The target was an archaeal type II toxin-antitoxin system RelE/ParE family toxin.

Target sequence: MPYEIIIPEKIQRIIDKKCDNHLKKRLYTKLLKLENAPQSYAKPLRVPLAGIWEIYFEKRWRVLFEINENEKMIIIVGFKHKDEMA

Starting antibody Fv, with its heavy chain (HC) and light chain (LC) each numbered sequentially: VH: QVQLQESGPGLVKPSETLSLTCTVSGGSIRNKTFSWVRQPPGKGLEWIGYISYNGNTNYNPSLKSRLTISVDMSKSQFSLTLSSATAADTAVYYCARSPFNSVLNILDYWGQGTLVTVSS VL: DIVMTQSPLSLPVTPGEPASISCRSSQSLLDSDGDSDLAWYLQKPGQSPQLLIYLASERYSGVPDRFSGSGSGTDFTLKISRVEAEDVGVYYCMQSLQSPITFGQGTRLEIK

The two are predicted to dock like this:
């Protein structure tokens, strides 16, 4: 059963600011691939960010998300350029 | 689980208005686009139009003069009206969802469909 | 309007054998990103359509890997590597490059 991708408004505004329509289309296509098996395509982050997963996007972007297994949801919690990661 | 359910009268008299509602449950309608598609009995699929969650519409030109699609975000519903109905409007009507607004125009979830018959 | 033409319109298949369905568009479906805005749907008997393939070749979540799509521009193919009884139904291609969104006339796949 596929997961539903949830993009909170705060994250959607960041995506809209940083991505043109071409990059958004590529991002959304990649997000659709997560819906079937998110752990197959993502890496868990280490403590203290336990429970957060990431995928790489266009080499230098990172998409951060949480997985809610009970509700079958993938909640996008970050969209960052790798230079913005500490 | 996201579910779409069509509802409305199954029988419509010629010249009257065909009205249907699609109710979305088990998920958010934000950042989605919702389409109506119809299928005359034994025939193929015809796209009617879509509406984005923020109210932007796109209508099939062949139906545009008779067609209104609207959204009620508080009820997670979107509606179809088609005025001046004729027998040619007899079809199973489906509502369907696009997951990322109009950026990817794919229909990933469909309702079960409802038959509307236009007859005297 | 972009006209979508499918062939064959009827496709009897022996279980376990491959199947191939063609879809041709009256205009190129290449968008400004270089993707072909072409999707495939299956309508099983008595059911609503379900998405199989998008952007000509991308398999939707949960769709078995025996389904694959190929092609670009105007010529597209859906392949089933080994047909199963549950694959029976009508297959539609759909273009979403421009309004109105249009479907092919359908290909009925049946077990012989």
């Amino acid at each position: 059963m596929p997961y539903e991708i949830i993009i909170p408004e705060k994250i959607q505004r960041i995506i809209d600011k940083k991505c043109d329509n071409h990059l958004k289309k590529r991002l959304y296509t990649k997000l659709l691939k997560l819906e079937n098996a998110p752990q197959s395509y993502a890496k868990p982050l280490r403590v203290p960010l336990a429970g957060i997963w990431e995928i790489y996007f266009e080499k230098r972007w990172r998409v951060l998300f949480e997985i809610n297994e009970n509700e079958k949801m993938i909640i996008i919690v970050g969209f960052k350029h790798k230079d913005e990661m500490a | 689980q996201v579910q779409l359910q069509e509802s409305g009268p199954g029988l419509v008299k010629p010249s009257e208005t065909l009205s249907l509602t699609c109710t979305v449950s088990g998920g958010s309608i934000r950042n989605k686009t919702f389409s109506w598609v119809r299928q005359p009995p034994g025939k193929g699929l015809e796209w009617i139009g879509y509406i984005s969650y923020n109210g932007n519409t796109n209508y099939n030109p062949s139906l545009k003069s008779r067609l209104t699609i609207s959204v009620d975000m508080s009820k997670s519903q979107f509606s179809l009206t088609l005025s001046s109905a004729t027998a040619a409007d007899t079809a199973v009507y489906y509502c369907a969802r696009s997951p990322f607004n109009s950026v990817l125009n794919i229909l990933d979830y469909w309702g079960q469909g409802t038959l509307v018959t236009v007859s005297s | 309007d972009i006209v979508m033409t499918q062939s064959p319109l009827s496709l009897p298949v022996t279980p376990g054998e491959p199947a191939s369905i063609s879809c041709r568009s009256s205009q190129s479906l290449l968008d400004s990103d270089g993707d072909s805005d072409l999707a495939w749907y299956l309508q099983k008997p008595g059911q609503s359509p379900q998405l199989l393939i998008y952007l000509a070749s991308e398999r939707y979540s949960g769709v078995p890997d025996r389904f694959s799509g190929s092609g670009s521009g105007t010529d597209f193919t859906l392949k089933i590597s080994r047909v199963e009884a549950e694959d029976v139904g009508v297959y539609y291609c759909m273009q979403s490059l421009q309004s109105p969104i249009t479907f092919g006339q359908g290909t009925r796949l049946e077990i012989k």

All structures and binding effects described here were predicted by computation, and none were measured.

The first mutant, LC D33L in CDR-L1 with framework LC Y54G, was predicted to be far less able to bind. LC D33 had made a hydrogen bond to target H22 and a salt bridge to K25, while LC Y54 had rested against target L32. Leucine cannot make those polar bonds and glycine has no side chain, so either loss could explain why no reliable pose emerged.

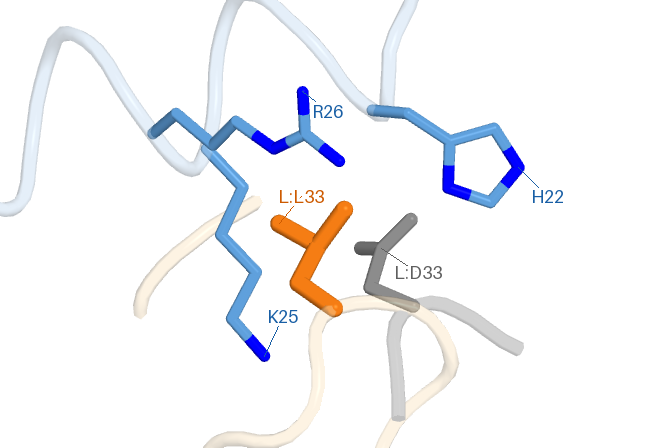
LC D33L near target H22, K25 and R26, with the old side chain gray, the new one orange and target residues blue. In every panel, a dashed line is a polar contact in that particular model; the text counts only contacts that most of the models share.

Under HC V103I in CDR-H3 and LC Y60S in CDR-L2, the modelled interface became neither stronger nor weaker. HC V103 had packed against target K24, K25 and Y28, and the longer isoleucine traded K24 for N21. LC S60 gave up only a faint contact with target E35. The starting design remained the parent sequence, the best so far and the basis for further replacements.

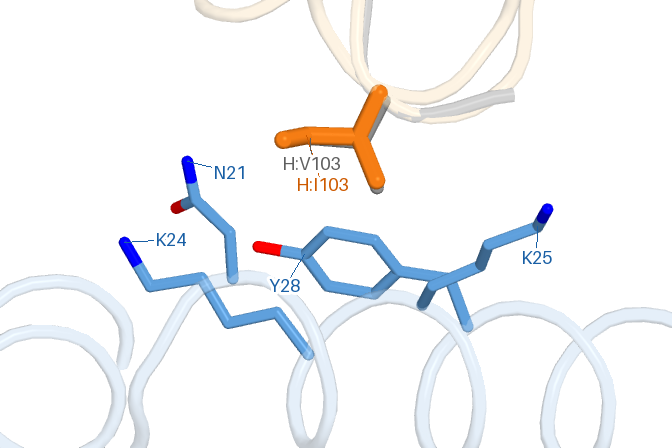
HC V103I near target N21, K24, K25 and Y28.

The predicted binding call for LC D33N with LC D37P, both in CDR-L1, was no change. Both aspartates lost their salt bridges to target K25, as did LC D35. However, LC N33 kept the hydrogen bond to target H22 and packed against R26, which may have compensated. Neither replacement was kept.

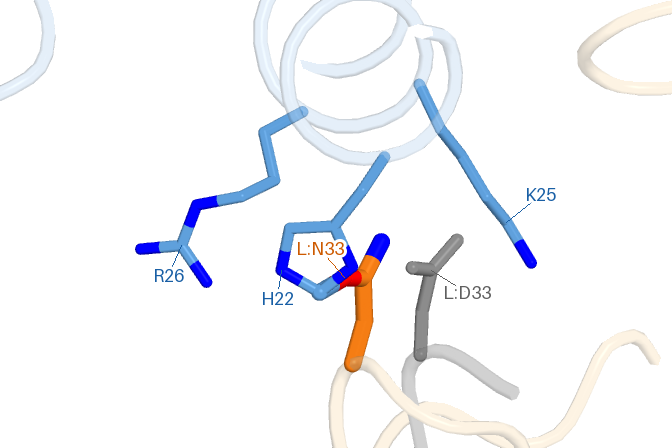
LC D33N near target H22, K25 and R26.

For HC F100L with HC L104R, both in CDR-H3, the computed verdict was much worse binding. The original residues had covered a hydrophobic patch, both touching target Y28 and L32, with HC F100 also reaching L31. The mutant had no dependable pose, plausibly because it shrank one side chain and put a charge on that oily surface. It was dropped.

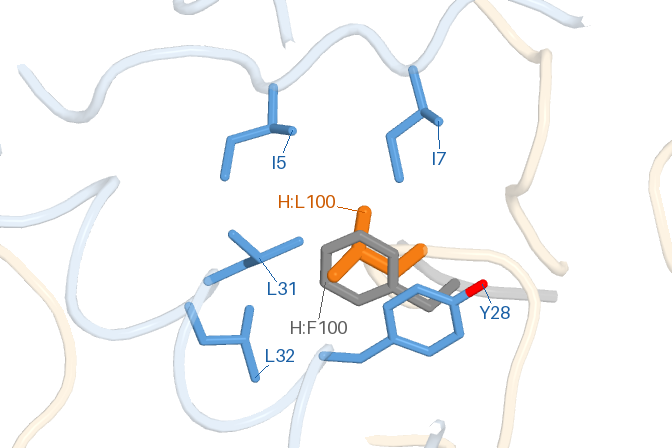
HC F100L near target I5, I7, Y28, L31 and L32.

HC G27V in CDR-H1 and LC S61N in CDR-L2 rendered the binder no more or less sticky in the prediction. Valine packed against target E4, which glycine had only grazed, and HC K32 gained a salt bridge there. LC N61 kept serine's contact with target N36 but lost P2 and E35, and LC G62 lost its backbone hydrogen bond to N36. Gains and losses apparently cancelled, and the parent sequence stood.

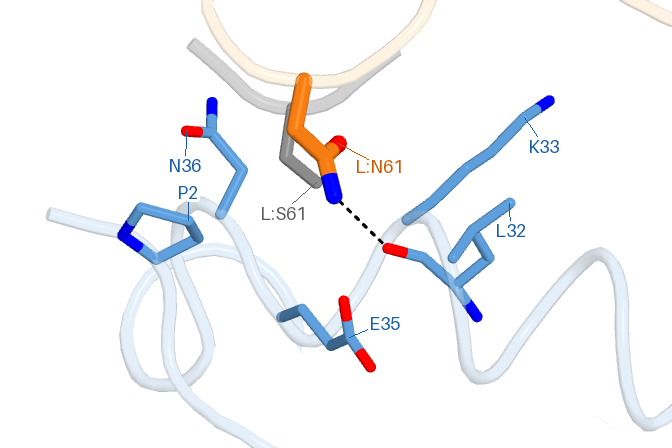
LC S61N near target P2, L32, K33, E35 and N36.

The mutant carrying HC N101D in CDR-H3 and LC E58N in CDR-L2 was predicted to be better able to bind. HC N101 had held no lasting contact, but aspartate formed a salt bridge with target K24 and both packed against and hydrogen-bonded to Y28. HC K32 also engaged target E4 and the I5 backbone. These gains seemed to outweigh the like charge of nearby target D16 and the loss of the LC E58 salt bridge to K33. Both replacements entered the parent sequence.

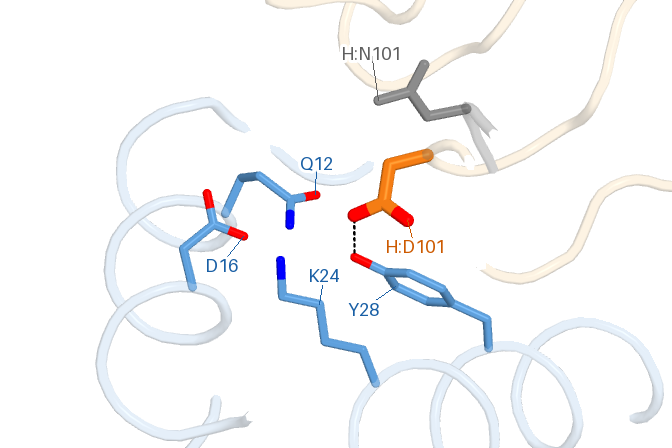
HC N101D near target Q12, D16, K24 and Y28.

Under LC D33N and the CDR-L3 replacement LC L97Y, the modelled interface became stronger. In this parent sequence, LC D33 had bonded to target H22 and formed a salt bridge with R26. Asparagine, which can both donate and accept hydrogen bonds, packed against both residues and bonded to R26 and the H22 backbone. LC position 97 made no stable contact before or after, though an indirect effect remained possible. Both replacements were carried forward.

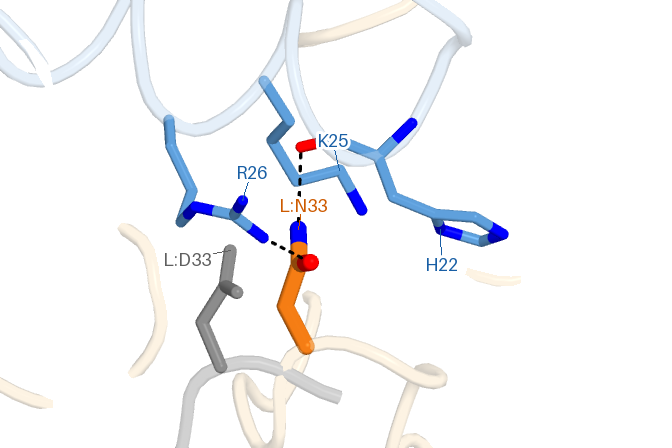
LC D33N beside target H22, K25 and R26.

The predicted call for HC D101N with LC N33D was a large loss. HC N101 let go of target K24 and Y28, and HC K32 lost its bond to the target I5 backbone. LC D33 regained the salt bridge to target R26 but no longer packed against H22. This double reversion supported the earlier choices without separating their contributions, and it was discarded.

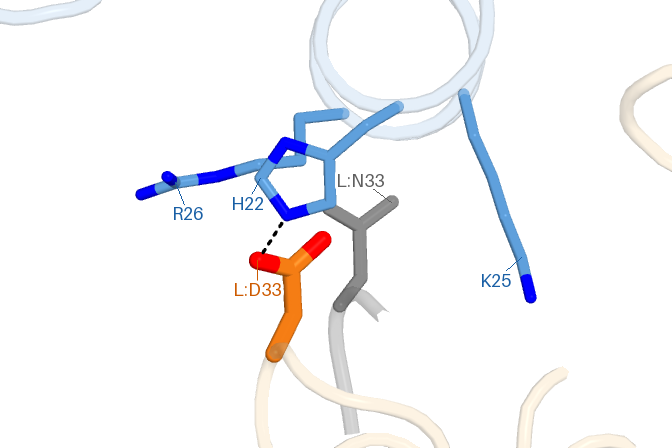
LC N33D near target H22, K25 and R26.

For HC S52D in CDR-H2 with HC S98G in CDR-H3, the computed verdict was improved binding. Neither position touched the target consistently, before or after. Elsewhere, HC S28 gained packing against target I6 and LC S61 lost a hydrogen bond to N36. The contacts did not explain the gain, although a change in loop shape was conceivable. This mutant became the parent sequence.

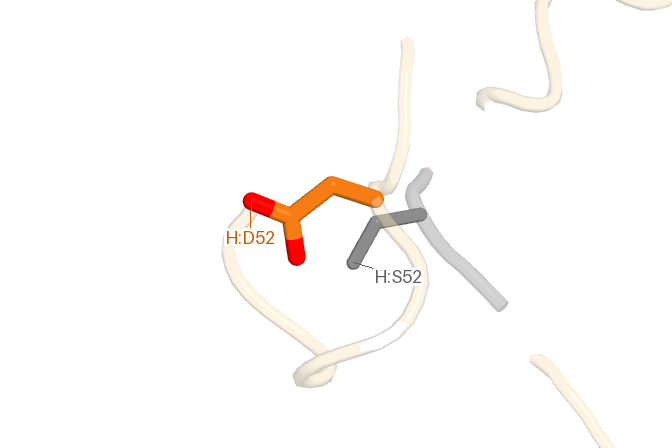
HC S52D, with no target residue close enough to be drawn.

HC V103E with LC N58E made the binder less sticky in the prediction. HC E103 touched the same target residues as valine, N21, K24, K25 and Y28, yet formed no salt bridge with either lysine. Partly burying an unpaired charge may have cost more than LC E58 recovered by turning a hydrogen bond to target K33 into a salt bridge. The pair was not kept.

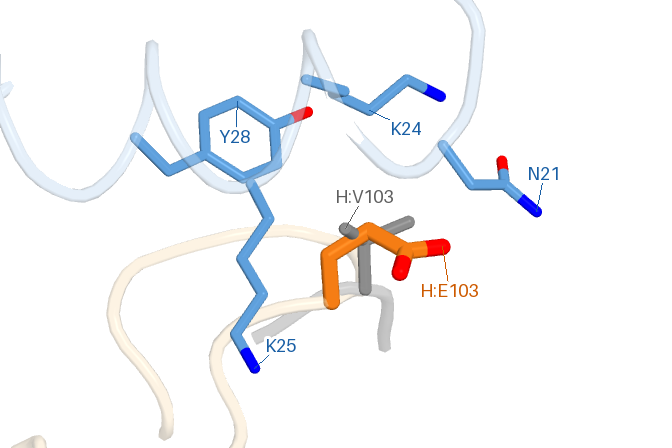
HC V103E near target N21, K24, K25 and Y28.

The mutant with HC D101N and LC S61L was expected to be less able to bind. HC N101 held on to target Y28 this time, but lost the salt bridge to K24. LC L61 packed against target P2 and N36 but could not make serine's hydrogen bond to E35. Either polar loss could have been responsible, and the parent sequence was retained.

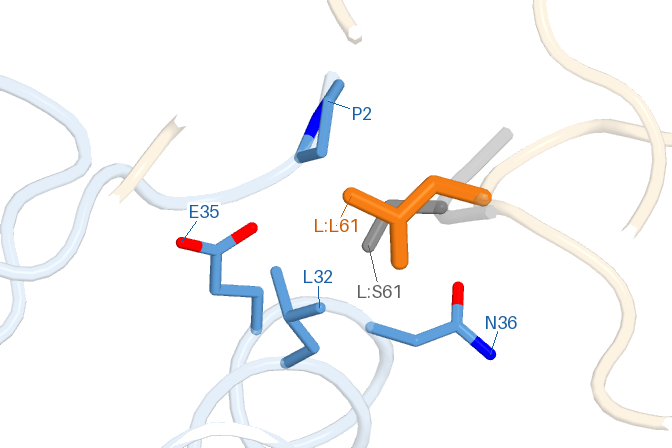
LC S61L near target P2, L32, E35 and N36.

Under HC N54R in CDR-H2 and LC I101L in CDR-L3, the modelled interface stayed about as strong. The long arginine reached target D16 for a salt bridge where asparagine had made no regular contact, while LC position 101 stayed out of the interface. The new bridge may have been too exposed to add much, and HC S28 lost its packing against target I6. Neither replacement was adopted.

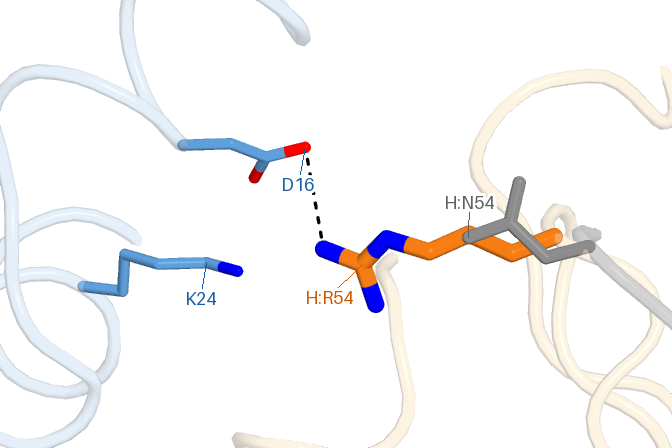
HC N54R near target D16 and K24.

The predicted call for HC Y53F in CDR-H2 with HC F100D was a heavy loss. HC F100 had been nestled among target I5, I7, Y28, L31 and L32, a poor setting for a small charged group. HC Y53F also removed the hydroxyl that had bonded to target D16. No trustworthy pose was found, and the mutant was set aside.

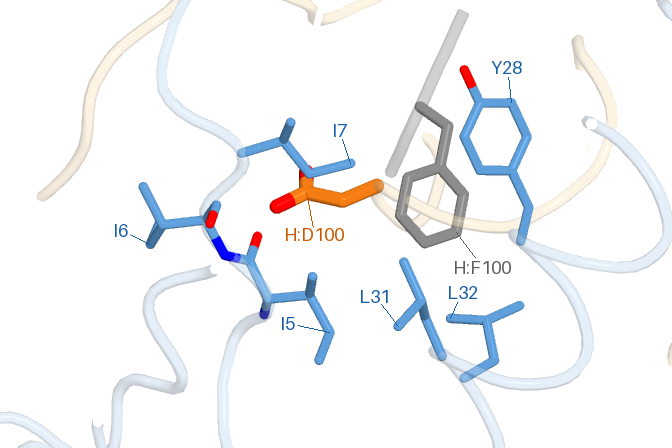
HC F100D laid onto the earlier design's pose, near target I5, I6, I7, Y28, L31 and L32.

For HC G27Y with HC F100L, the computed verdict was sharply worsened binding. Tyrosine packed against target M73, whereas glycine had only brushed E4. Leucine kept target I7 and Y28 but lost I5, L31 and L32, and HC V103 slipped off K25. Although the tyrosine may have contributed, this suggested that the patch needed the breadth of an aromatic ring. The parent sequence was unchanged.

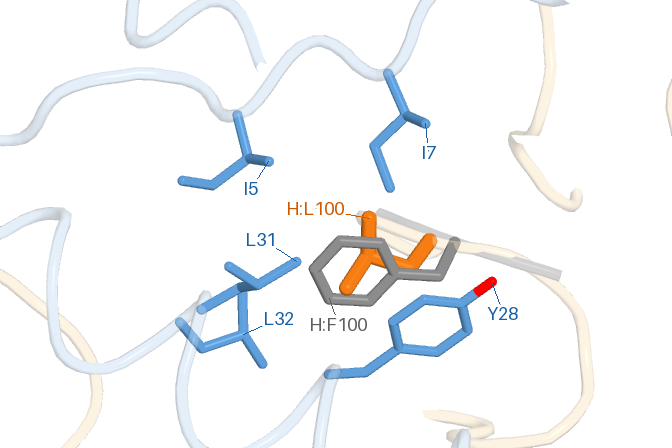
HC F100L beside target I5, I7, Y28, L31 and L32.

Together, HC F34L in CDR-H1, HC N54R, HC D108N in CDR-H3 and LC Y54F made the binder stickier in the prediction. HC R54 again bridged to target D16, LC F54 kept tyrosine's packing against L32, and HC position 34 stayed clear of the target. HC N108 now grazed target E35, and removing the negative charge may have helped LC Y60 pack against and hydrogen-bond to that glutamate. No single replacement could be credited, especially as HC N54R had earlier been part of a neutral pair. All four joined the parent sequence.

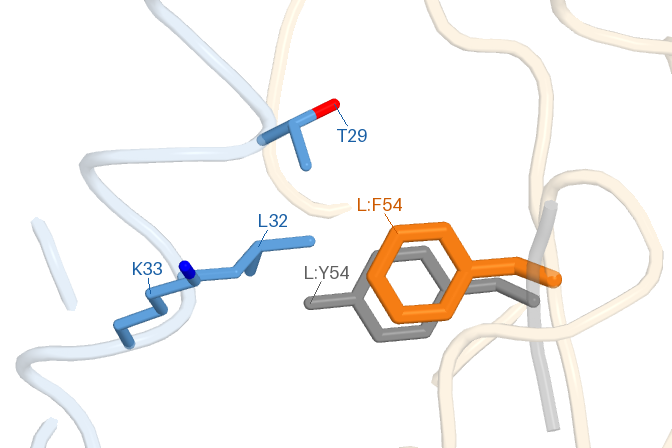
LC Y54F near target T29, L32 and K33.

The mutant with HC I106P and HC Y109T, both in CDR-H3, was predicted to be much less able to bind. Proline packed more closely on target L32 than isoleucine had, while threonine lost tyrosine's light contacts with P2 and E4. The pose shifted, perhaps because proline constrained the loop. The binder gained contacts with target K25, R26 and T29, but HC V2 and HC S28 left E4, and HC Y53 left Q12. The mutant was not taken forward.

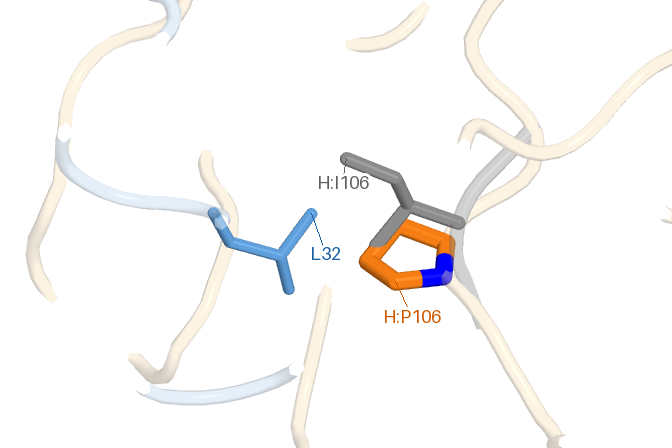
HC I106P near target L32, with the old binder laid onto the new pose.

Under HC G26R in CDR-H1 and HC R97K in CDR-H3, modelled binding was essentially unchanged. HC R26 merely skimmed target E4, as glycine had skimmed M73. Lysine preserved arginine's salt bridge to target E4, suggesting that either positive side chain could serve. The parent sequence was kept.

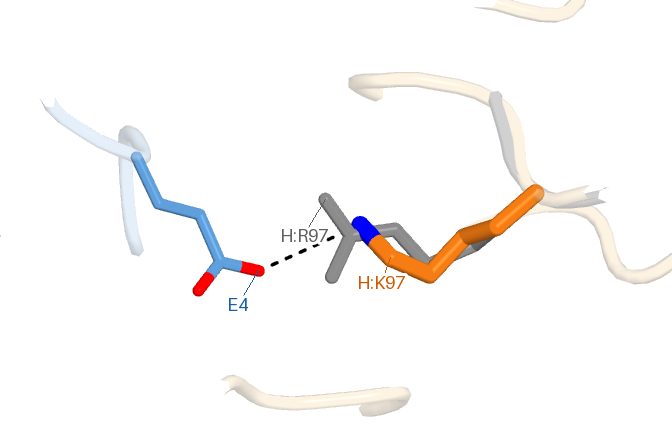
HC R97K near target E4.

The best design overall was the mutant that added HC F34L, N54R and D108N and LC Y54F. It also inherited HC S52D, S98G and N101D and LC D33N, E58N and L97Y. It had a confidently modelled interface and was predicted to bind far better than the starting design.

Final sequence: VH: QVQLQESGPGLVKPSETLSLTCTVSGGSIRNKTLSWVRQPPGKGLEWIGYIDYRGNTNYNPSLKSRLTISVDMSKSQFSLTLSSATAADTAVYYCARGPFDSVLNILNYWGQGTLVTVSS VL: DIVMTQSPLSLPVTPGEPASISCRSSQSLLDSNGDSDLAWYLQKPGQSPQLLIFLASNRYSGVPDRFSGSGSGTDFTLKISRVEAEDVGVYYCMQSYQSPITFGQGTRLEIK

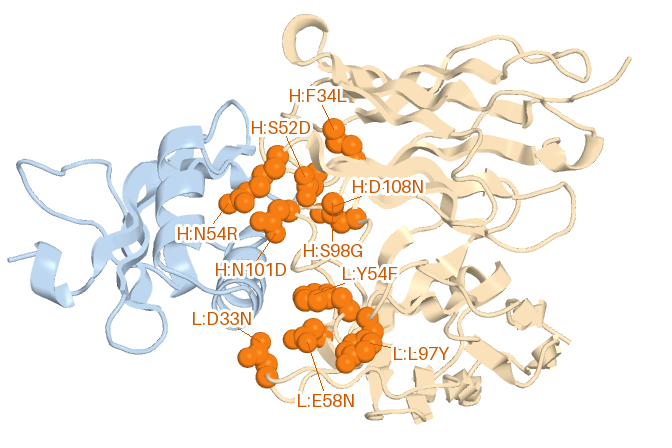
The whole final complex, with the target pale blue, the binder pale orange and side chains that differ from the start as orange spheres.

The predictions favored a hydrophobic core ringed by well-placed polar contacts, though replacements always came in groups, so each preference is an inference. At the core, they favored an aromatic HC F100 against target I5, I7, Y28, L31 and L32, supported by nonpolar HC P99, HC L104, valine or isoleucine at HC 103, and a ring at LC 54.

Around it, they favored aspartate at HC 101 for target K24 and Y28, asparagine at LC 33 for H22 and R26, and a positive side chain at HC 97 for E4. HC Y53 and R54 met target D16, and LC Y60 met E35. LC D31 and D37 paired with target K25, although some of that lysine's salt bridges appeared dispensable.

The changes to avoid were those found in mutants predicted to bind worse: shrinking or charging HC F100, charging HC 103 or 104, removing the LC 54 ring, putting leucine at LC 33 or 61, and reshaping the end of CDR-H3 with HC I106P and Y109T. An extra salt bridge alone was no assurance of better predicted binding.